Nanobody variants against a Streptomyces peptidase M41 domain-containing protein

The starting design is a 124-residue nanobody that sits against helices and neighbouring strands of a Streptomyces peptidase M41 domain-containing protein. All structures and outcomes here are a model's predictions, plausible but unverified by experiment.

Target sequence: MTRRLLAEHEAAHAVVAAHYGQTVDSIRVGQQQGETRYSGTATPREHAAISAAGDLFNRELGTVRYEDFGCGDLADIEREHGLHALWRANRDARAVLVGQRQLVLDLADRLMDTPVLQLG

Starting nanobody: ELQLVESGGGLVQAGGSLTVSCAASGRTIILTILGWSRQAPGKERELVAGIHPDGGTEYADSVKGRFTISRDNAKNTLYLQMNSLKPEDTAMYYCAAGKARRGTTFSLSDKDYWGQGTQVTVSG

Predicted structure:
Amino acid sequence: MTRRLLAEHEAAHAVVAAHYGQTVDSIRVGQQQGETRYSGTATPREHAAISAAGDLFNRELGTVRYEDFGCGDLADIEREHGLHALWRANRDARAVLVGQRQLVLDLADRLMDTPVLQLG
Amino acid sequence: ELQLVESGGGLVQAGGSLTVSCAASGRTIILTILGWSRQAPGKERELVAGIHPDGGTEYADSVKGRFTISRDNAKNTLYLQMNSLKPEDTAMYYCAAGKARRGTTFSLSDKDYWGQGTQVTVSG
Repeated sequence: MTRRLLAEHEAAHAVVAAHYGQTVDSIRVGQQQGETRYSGTATPREHAAISAAGDLFNRELGTVRYEDFGCGDLADIEREHGLHALWRANRDARAVLVGQRQLVLDLADRLMDTPVLQLG
Repeated sequence: ELQLVESGGGLVQAGGSLTVSCAASGRTIILTILGWSRQAPGKERELVAGIHPDGGTEYADSVKGRFTISRDNAKNTLYLQMNSLKPEDTAMYYCAAGKARRGTTFSLSDKDYWGQGTQVTVSG
């Protein structure tokens, strides 16, 4: 995953967490992996939406071409076979992220310049 | 720690304009709900204006159309442009930073981060 994809991925986690009233404590974008740490009283459904946000933003709303070598087919098959909670998590995350796409991009821009942000 | 420092207060004539600023340090404010409150002598602190991370704004009825809240995330700074000032706007103006909250109504509490205030005095 490129650094830009990773920055948008982690920024999306952060934006959805903040939408649900969580404190985003920090965001980190490394060379091959990132982390968004948050805390608060999110419900299980809200946690699921936060967890789905990164990949969903990369797939549907990002600025960089998302490639899914082989693993995407397996994930699509699993989703097709009846994980309603995962489908709901993606729908919930999409609803939040569509309206806040520019905020995600602004945060990703900041992460490209400052790979570790303390927000919390 | 997040620290908030207000500036730009002063004496201004009724009908005039003034911009107050709030510099944040210690953390970036890009995902933070920000706002201005004010407290006049002998009165309770009242919310004046709030701004959400997505750019949405809210204003007290007493200042709608006269005051504009804005933020500059790159400078980590919050602004309040106050136009058509009235003697009733005389107060200590406080900047505040809160956690993201459920729902759309802007609110701040004693548990949020607050600055020490800047005095705005409107004469005449």

Numbering is sequential along each chain, and residues are the binder's unless labelled as the target's. CDR1 lays Ile30 and Leu31 on a largely hydrophobic patch that includes target Val24, Leu103 and Leu107, while Thr28 and framework Asn73 hydrogen-bond to target Arg110. In CDR3, Ala100 rests on target Ala18, and Arg102 forms a salt bridge with target Glu46. Each step modifies the template, meaning the best design so far.

Step 1, p.Lys99Arg, is predicted to be roughly affinity-neutral. Either basic side chain only grazes target Thr23, so little changes and the template keeps lysine.

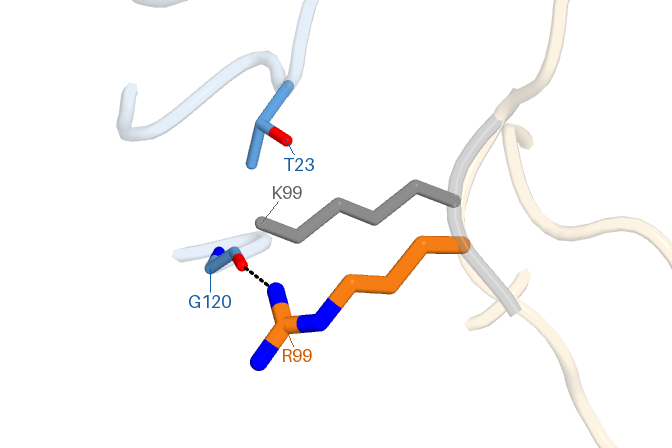
Replacement p.Lys99Arg near target Thr23 and Gly120, with the old side chain gray, the new one orange and target residues blue. In every panel, a dashed line is a polar contact in that particular model; the description keeps to bonds found in a majority of the models.

Bearing p.Leu31Glu in step 2, the binder is expected to bind less strongly. Leu31 nestles among target Ala14, Val24, Leu103, Leu107 and Leu119, whereas the glutamate variant cannot be placed reliably. Burying a charge among these nonpolar groups is probably costly.

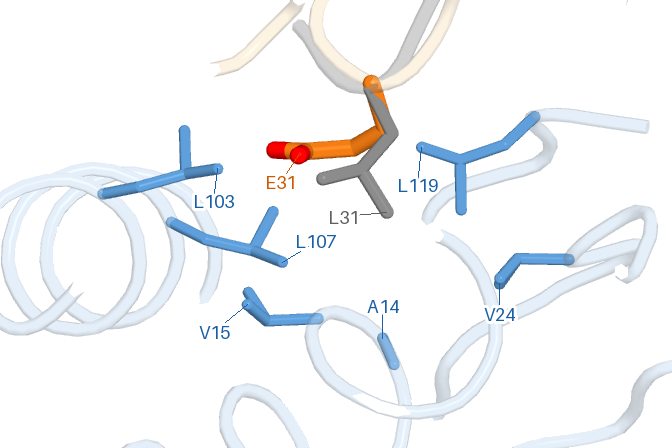
Replacement p.Leu31Glu, overlaid on the template's pose, among target Ala14, Val24 and Leu107.

Carrying p.Thr28Asp in step 3, the binder forms a much stronger predicted interaction than the template. Threonine's hydrogen bond to target Arg110 becomes a salt bridge, a likely source of the gain. Packing moves from target Leu119 to target Leu117, and the backbone hydrogen-bonds to that of target Gln118. This becomes the template.

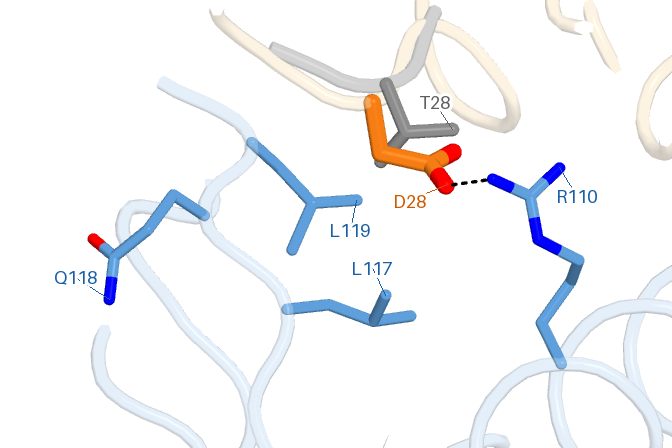
Replacement p.Thr28Asp with target Arg110, Leu117, Gln118 and Leu119.

Given p.Asp54Gly + p.Arg101Lys + p.Lys111Phe in step 4, the model expects improved binding. Position 54 gives up its packing against target Gln100, Lys101 scarcely reaches the target, and position 111 still makes no steady contact. Elsewhere, Asn73 gains a hydrogen bond to target Asp106, while Asp28 loses its backbone bond. No single replacement can take the credit, and all three enter the template.

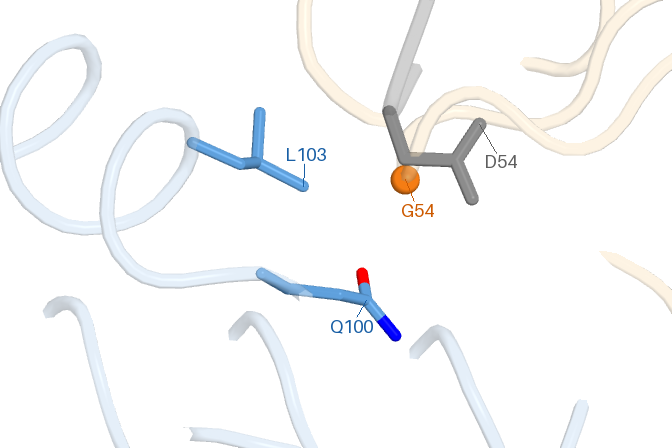
Replacement p.Asp54Gly beside target Gln100 and Leu103.

With p.Arg102Lys in step 5, predicted binding stays about level. Lysine keeps the salt bridge to target Glu46 and the contact with target Tyr20, but drops the hydrogen bonds to the backbone of target Tyr20 and Thr41. Charge seems to matter more than those bonds. The template retains arginine.

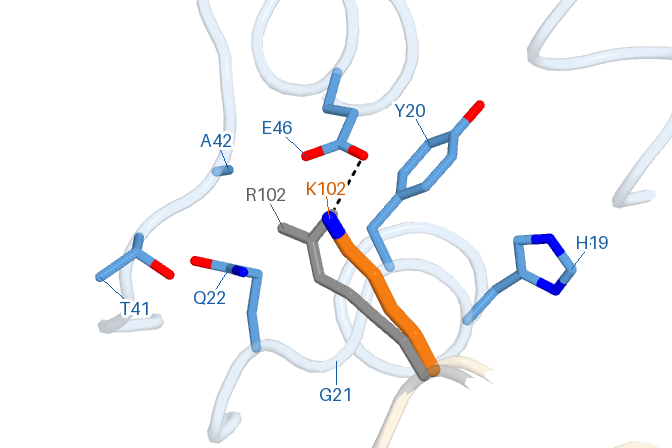
Replacement p.Arg102Lys with target Tyr20, Thr41 and Glu46.

Step 6, p.Arg27Thr + p.Ile30Arg + p.Leu31Ile, is predicted to be sharply affinity-reducing. The template's Ile30 and Leu31 cover the hydrophobic patch, with Arg27 peripheral, but the variant has no dependable pose. Both a charge at 30 and altered branching at 31 could spoil the fit.

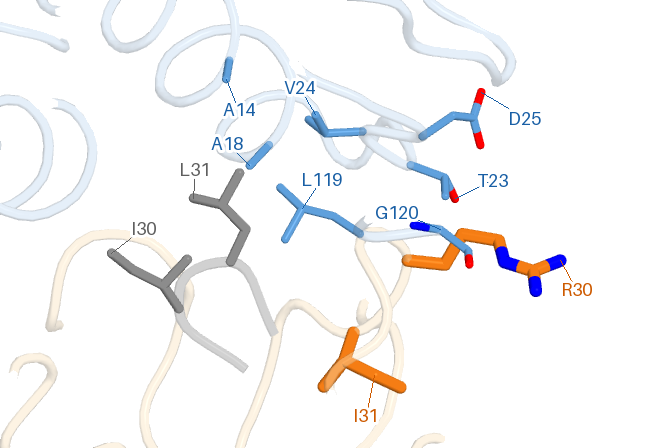
Replacements p.Ile30Arg + p.Leu31Ile, overlaid on the template's pose, near target Ala14, Val24 and Leu119.

Bearing p.Ile30Phe + p.Pro53Ile + p.Arg102Met in step 7, the binder is modelled as binding less strongly. Phe30 adds contact with target Arg110, and Ile53 meets target Ala18 and Leu103. However, Met102 cannot form the salt bridge to target Glu46, and Asn73 releases target Asp106. These losses may outweigh the extra packing.

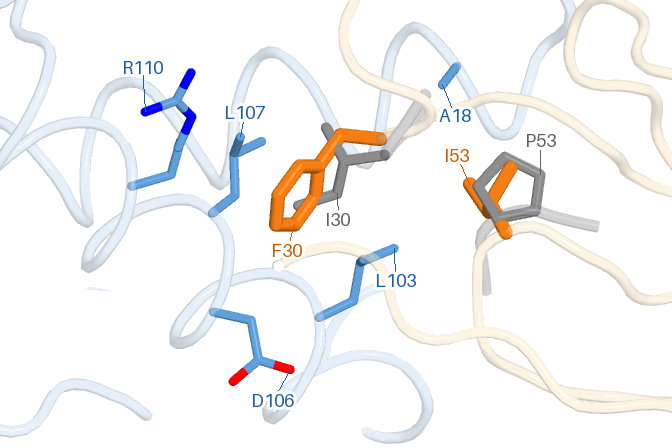
Replacements p.Ile30Phe + p.Pro53Ile with target Ala18, Leu103 and Arg110.

Carrying p.Lys101Gly in step 8, the binder makes a weaker computed interaction than the template. Either residue only brushes target His19 and Gly21, but Ala100 loses target Ala18 and Asn73 loses target Asp106. The effect looks indirect, perhaps through glycine loosening CDR3.

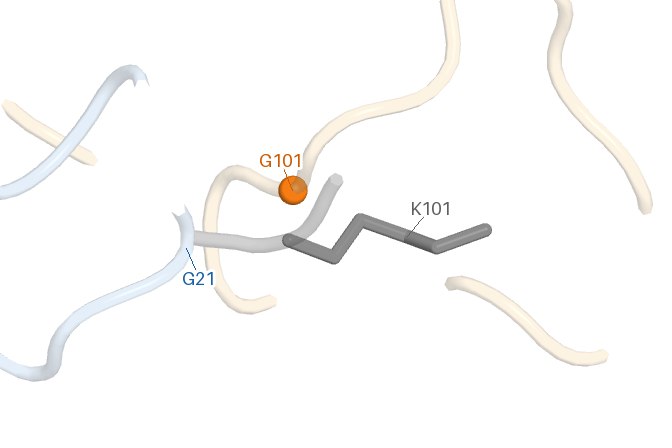
Replacement p.Lys101Gly beside target Gly21.

Given p.Arg27Asn + p.Gly54Leu + p.Arg102Ile in step 9, the model expects greatly diminished binding. Position 27 stays marginal, and Leu54 gains contacts with target His19, Gln100 and Leu103. Yet the links to target Glu46 and Asp106 disappear again, and added hydrophobic surface apparently fails to compensate.

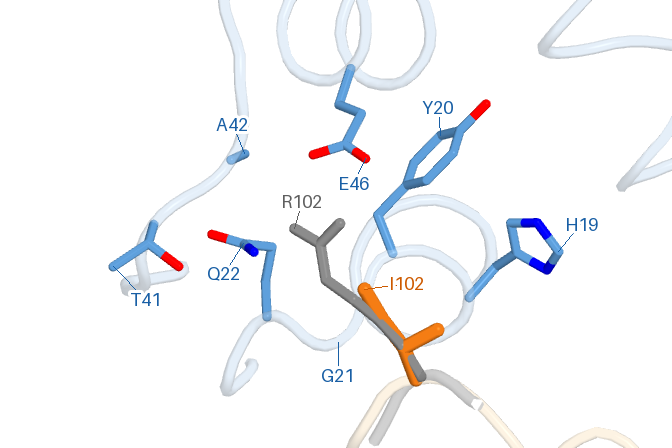
Replacement p.Arg102Ile with target Tyr20, Thr41 and Glu46.

With p.Asp28Tyr + p.Ile29Val in step 10, predicted binding goes up. Position 28 surrenders its salt bridge, but tyrosine spreads across target Val24, Leu117, Gln118 and Leu119 and hydrogen-bonds to the backbone of target Val24. Arg27 now engages target Arg110 and Thr114. Since Val29 only skims target Arg110, the aromatic ring is the likelier contributor, though it is not tested alone. Both replacements join the template.

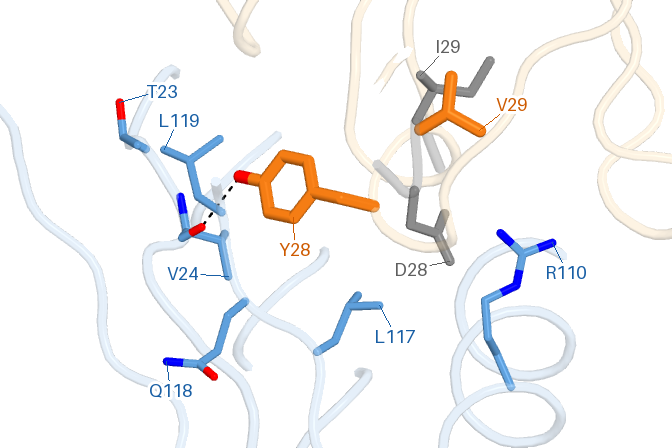
Replacements p.Asp28Tyr + p.Ile29Val with target Val24, Arg110, Leu117 and Leu119.

Step 11, p.Arg27Trp + p.Gly54His, is computed to be affinity-reducing. Trp27 leaves target Arg110 and Thr114 for a surface including target Ile27, Leu107 and Leu117, while His54 leans on target Gln100. Tyr28 loses target Gln118 and Ile30 loses target Arg110, suggesting that the new contacts come at the expense of existing ones.

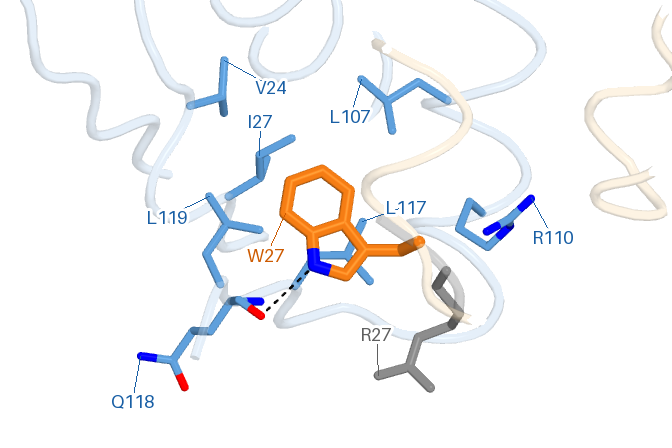
Replacement p.Arg27Trp among target Ile27, Leu107, Arg110 and Gln118.

Bearing p.Arg27Trp + p.Ala100Thr in step 12, the binder is predicted to bind far less strongly. This time Trp27 trades arginine's contacts for target Gly120 alone, and Tyr28 and Ile30 suffer the same losses. Thr100 hardly meets target Ala18, where the smaller alanine may fit better.

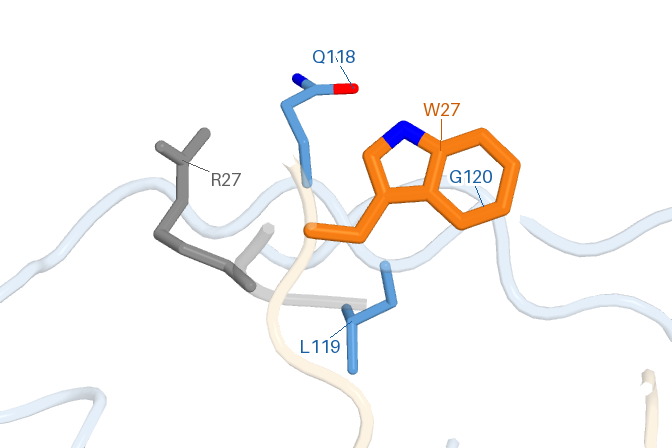
Replacement p.Arg27Trp near target Gln118, Leu119 and Gly120, with the template overlaid on the new pose.

Carrying p.Ile30Leu + p.Gly54Arg + p.Arg102Lys in step 13, the binder has a far weaker modelled interaction than the template. No trustworthy pose emerges, so contacts cannot assign the cause. Lys102 is tolerated alone in step 5, which points tentatively to reshaping position 30 or adding bulk and charge at 54, both near target Leu103.

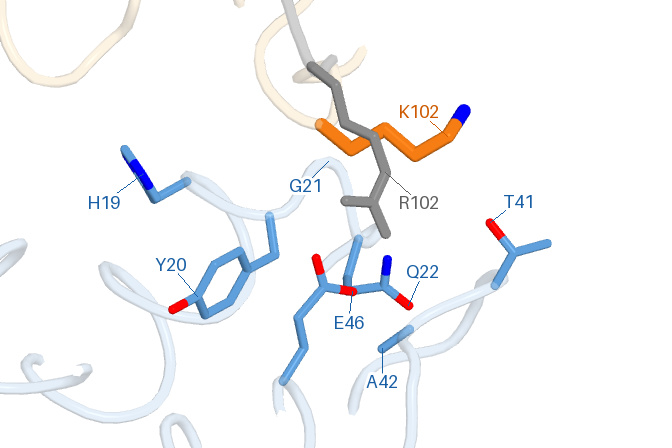
Replacement p.Arg102Lys, overlaid on the template's pose, near target Tyr20 and Glu46.

Given p.Tyr28Asp + p.Lys101Pro + p.Arg102Lys in step 14, the model expects much poorer binding. Asp28 recovers its salt bridge to target Arg110 and Lys102 holds target Glu46, but the pose shifts, most of tyrosine's contacts vanish, and Arg27 lets go of target Arg110 and Thr114. Proline may also distort CDR3.

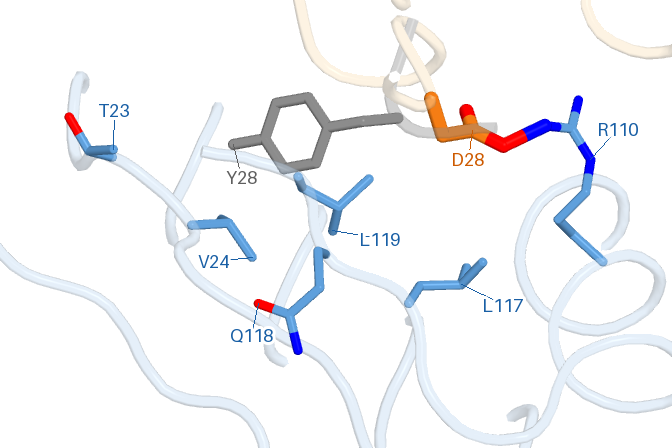
Replacement p.Tyr28Asp with target Val24, Arg110 and Leu119.

With p.Ile30Val + p.Leu31Phe in step 15, predicted binding falls steeply. Both original residues press against target Leu107, and the variant finds no convincing placement. Shrinking one while enlarging the other probably upsets the fit, although both remain hydrophobic.

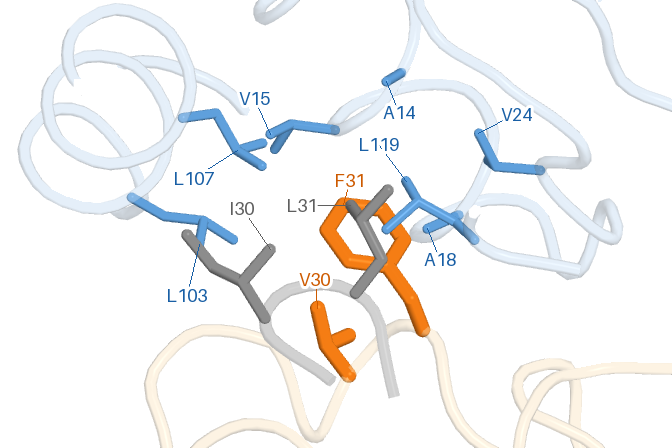
Replacements p.Ile30Val + p.Leu31Phe, overlaid on the template's pose, among target Val24, Leu103 and Leu107.

Step 16, p.Pro53Ser, is predicted to reduce affinity. Both residues make only glancing contact with target Leu103, so the contacts do not explain this. Proline may help hold CDR2 in shape.

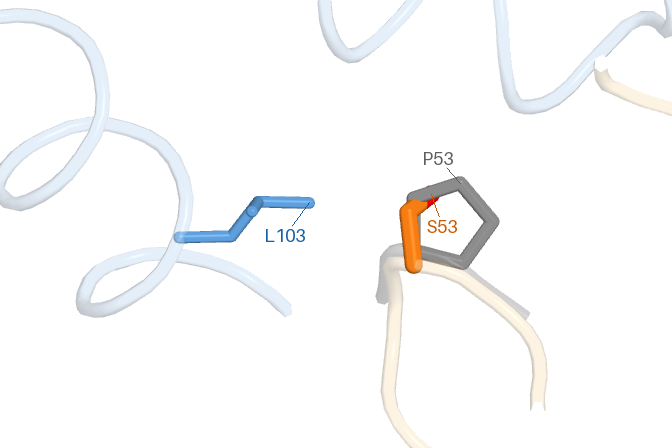
Replacement p.Pro53Ser beside target Leu103.

Bearing p.Tyr28Asp + p.Ala100Leu + p.Lys101Gly in step 17, the binder is expected to bind much less strongly. Leu100 still reaches target Ala18, but Asp28 again exchanges tyrosine's broad contact for the salt bridge, and Arg27 loses target Arg110 and Thr114. Gly101, unfavorable alone in step 8, probably adds to the cost.

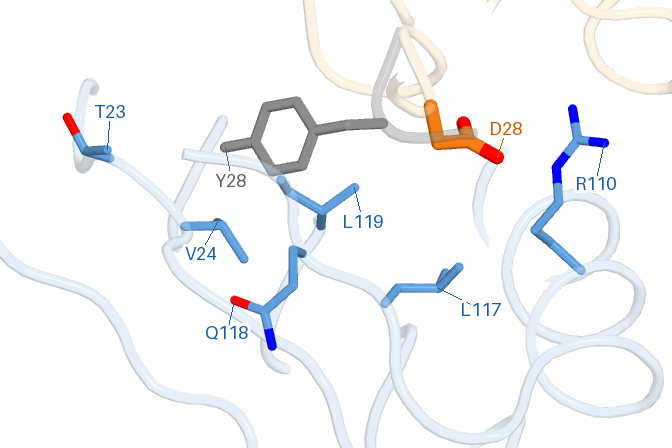
Replacement p.Tyr28Asp with target Val24, Arg110, Leu117 and Gln118.

Carrying p.Ile30Trp in step 18, the binder forms a far weaker predicted interaction than the template. Isoleucine fits against target Leu103, Asp106, Leu107 and Arg110 along one helix face, whereas the tryptophan variant cannot be positioned with confidence. The site seems selective for shape, and the indole is probably too large.

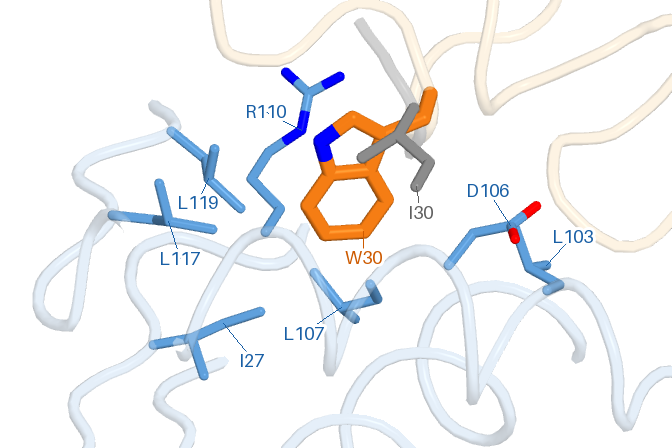
Replacement p.Ile30Trp with target Leu103, Asp106, Leu107 and Arg110.

The best design overall is the template from step 10, with a confidently modelled interface and far better predicted binding than the start. It carries p.Thr28Tyr + p.Ile29Val + p.Asp54Gly + p.Arg101Lys + p.Lys111Phe.

Final nanobody: ELQLVESGGGLVQAGGSLTVSCAASGRYVILTILGWSRQAPGKERELVAGIHPGGGTEYADSVKGRFTISRDNAKNTLYLQMNSLKPEDTAMYYCAAGKAKRGTTFSLSDFDYWGQGTQVTVSG

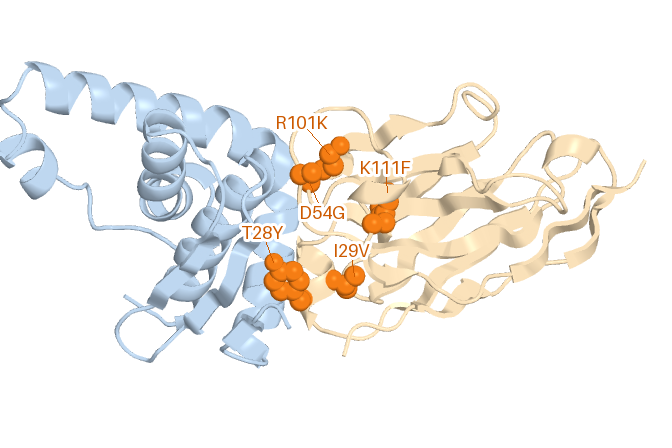
The final complex, with the target pale blue, the binder pale orange and side chains that differ from the start as orange spheres.

The predictions favor an interface carried mainly by CDR1. Ile30 and Leu31 supply medium-sized aliphatic side chains for the patch around target Val24, Leu103 and Leu107. At 28, aspartate improves on threonine, but tyrosine, alongside Val29, does better still, offering a ring to the target's strands and a hydrogen bond to their backbone. Target Arg110 is then held by Arg27 and framework Asn73 and Asn76, with Asn73 also bonding to target Asp106. In CDR3, the favored arrangement is a small Ala100 against target Ala18 and a positive charge at 102, arginine or lysine, facing target Glu46.

The single replacements argue against glutamate at 31, tryptophan at 30, serine at 53 and glycine at 101. Less certainly, because they appear only in combinations, the predictions disfavor other changes at 30 and 31, tryptophan at 27, large residues at 54 and uncharged ones at 102. Extra packing tends not to raise predicted affinity when it comes with the loss of established polar links to target Glu46 and Asp106.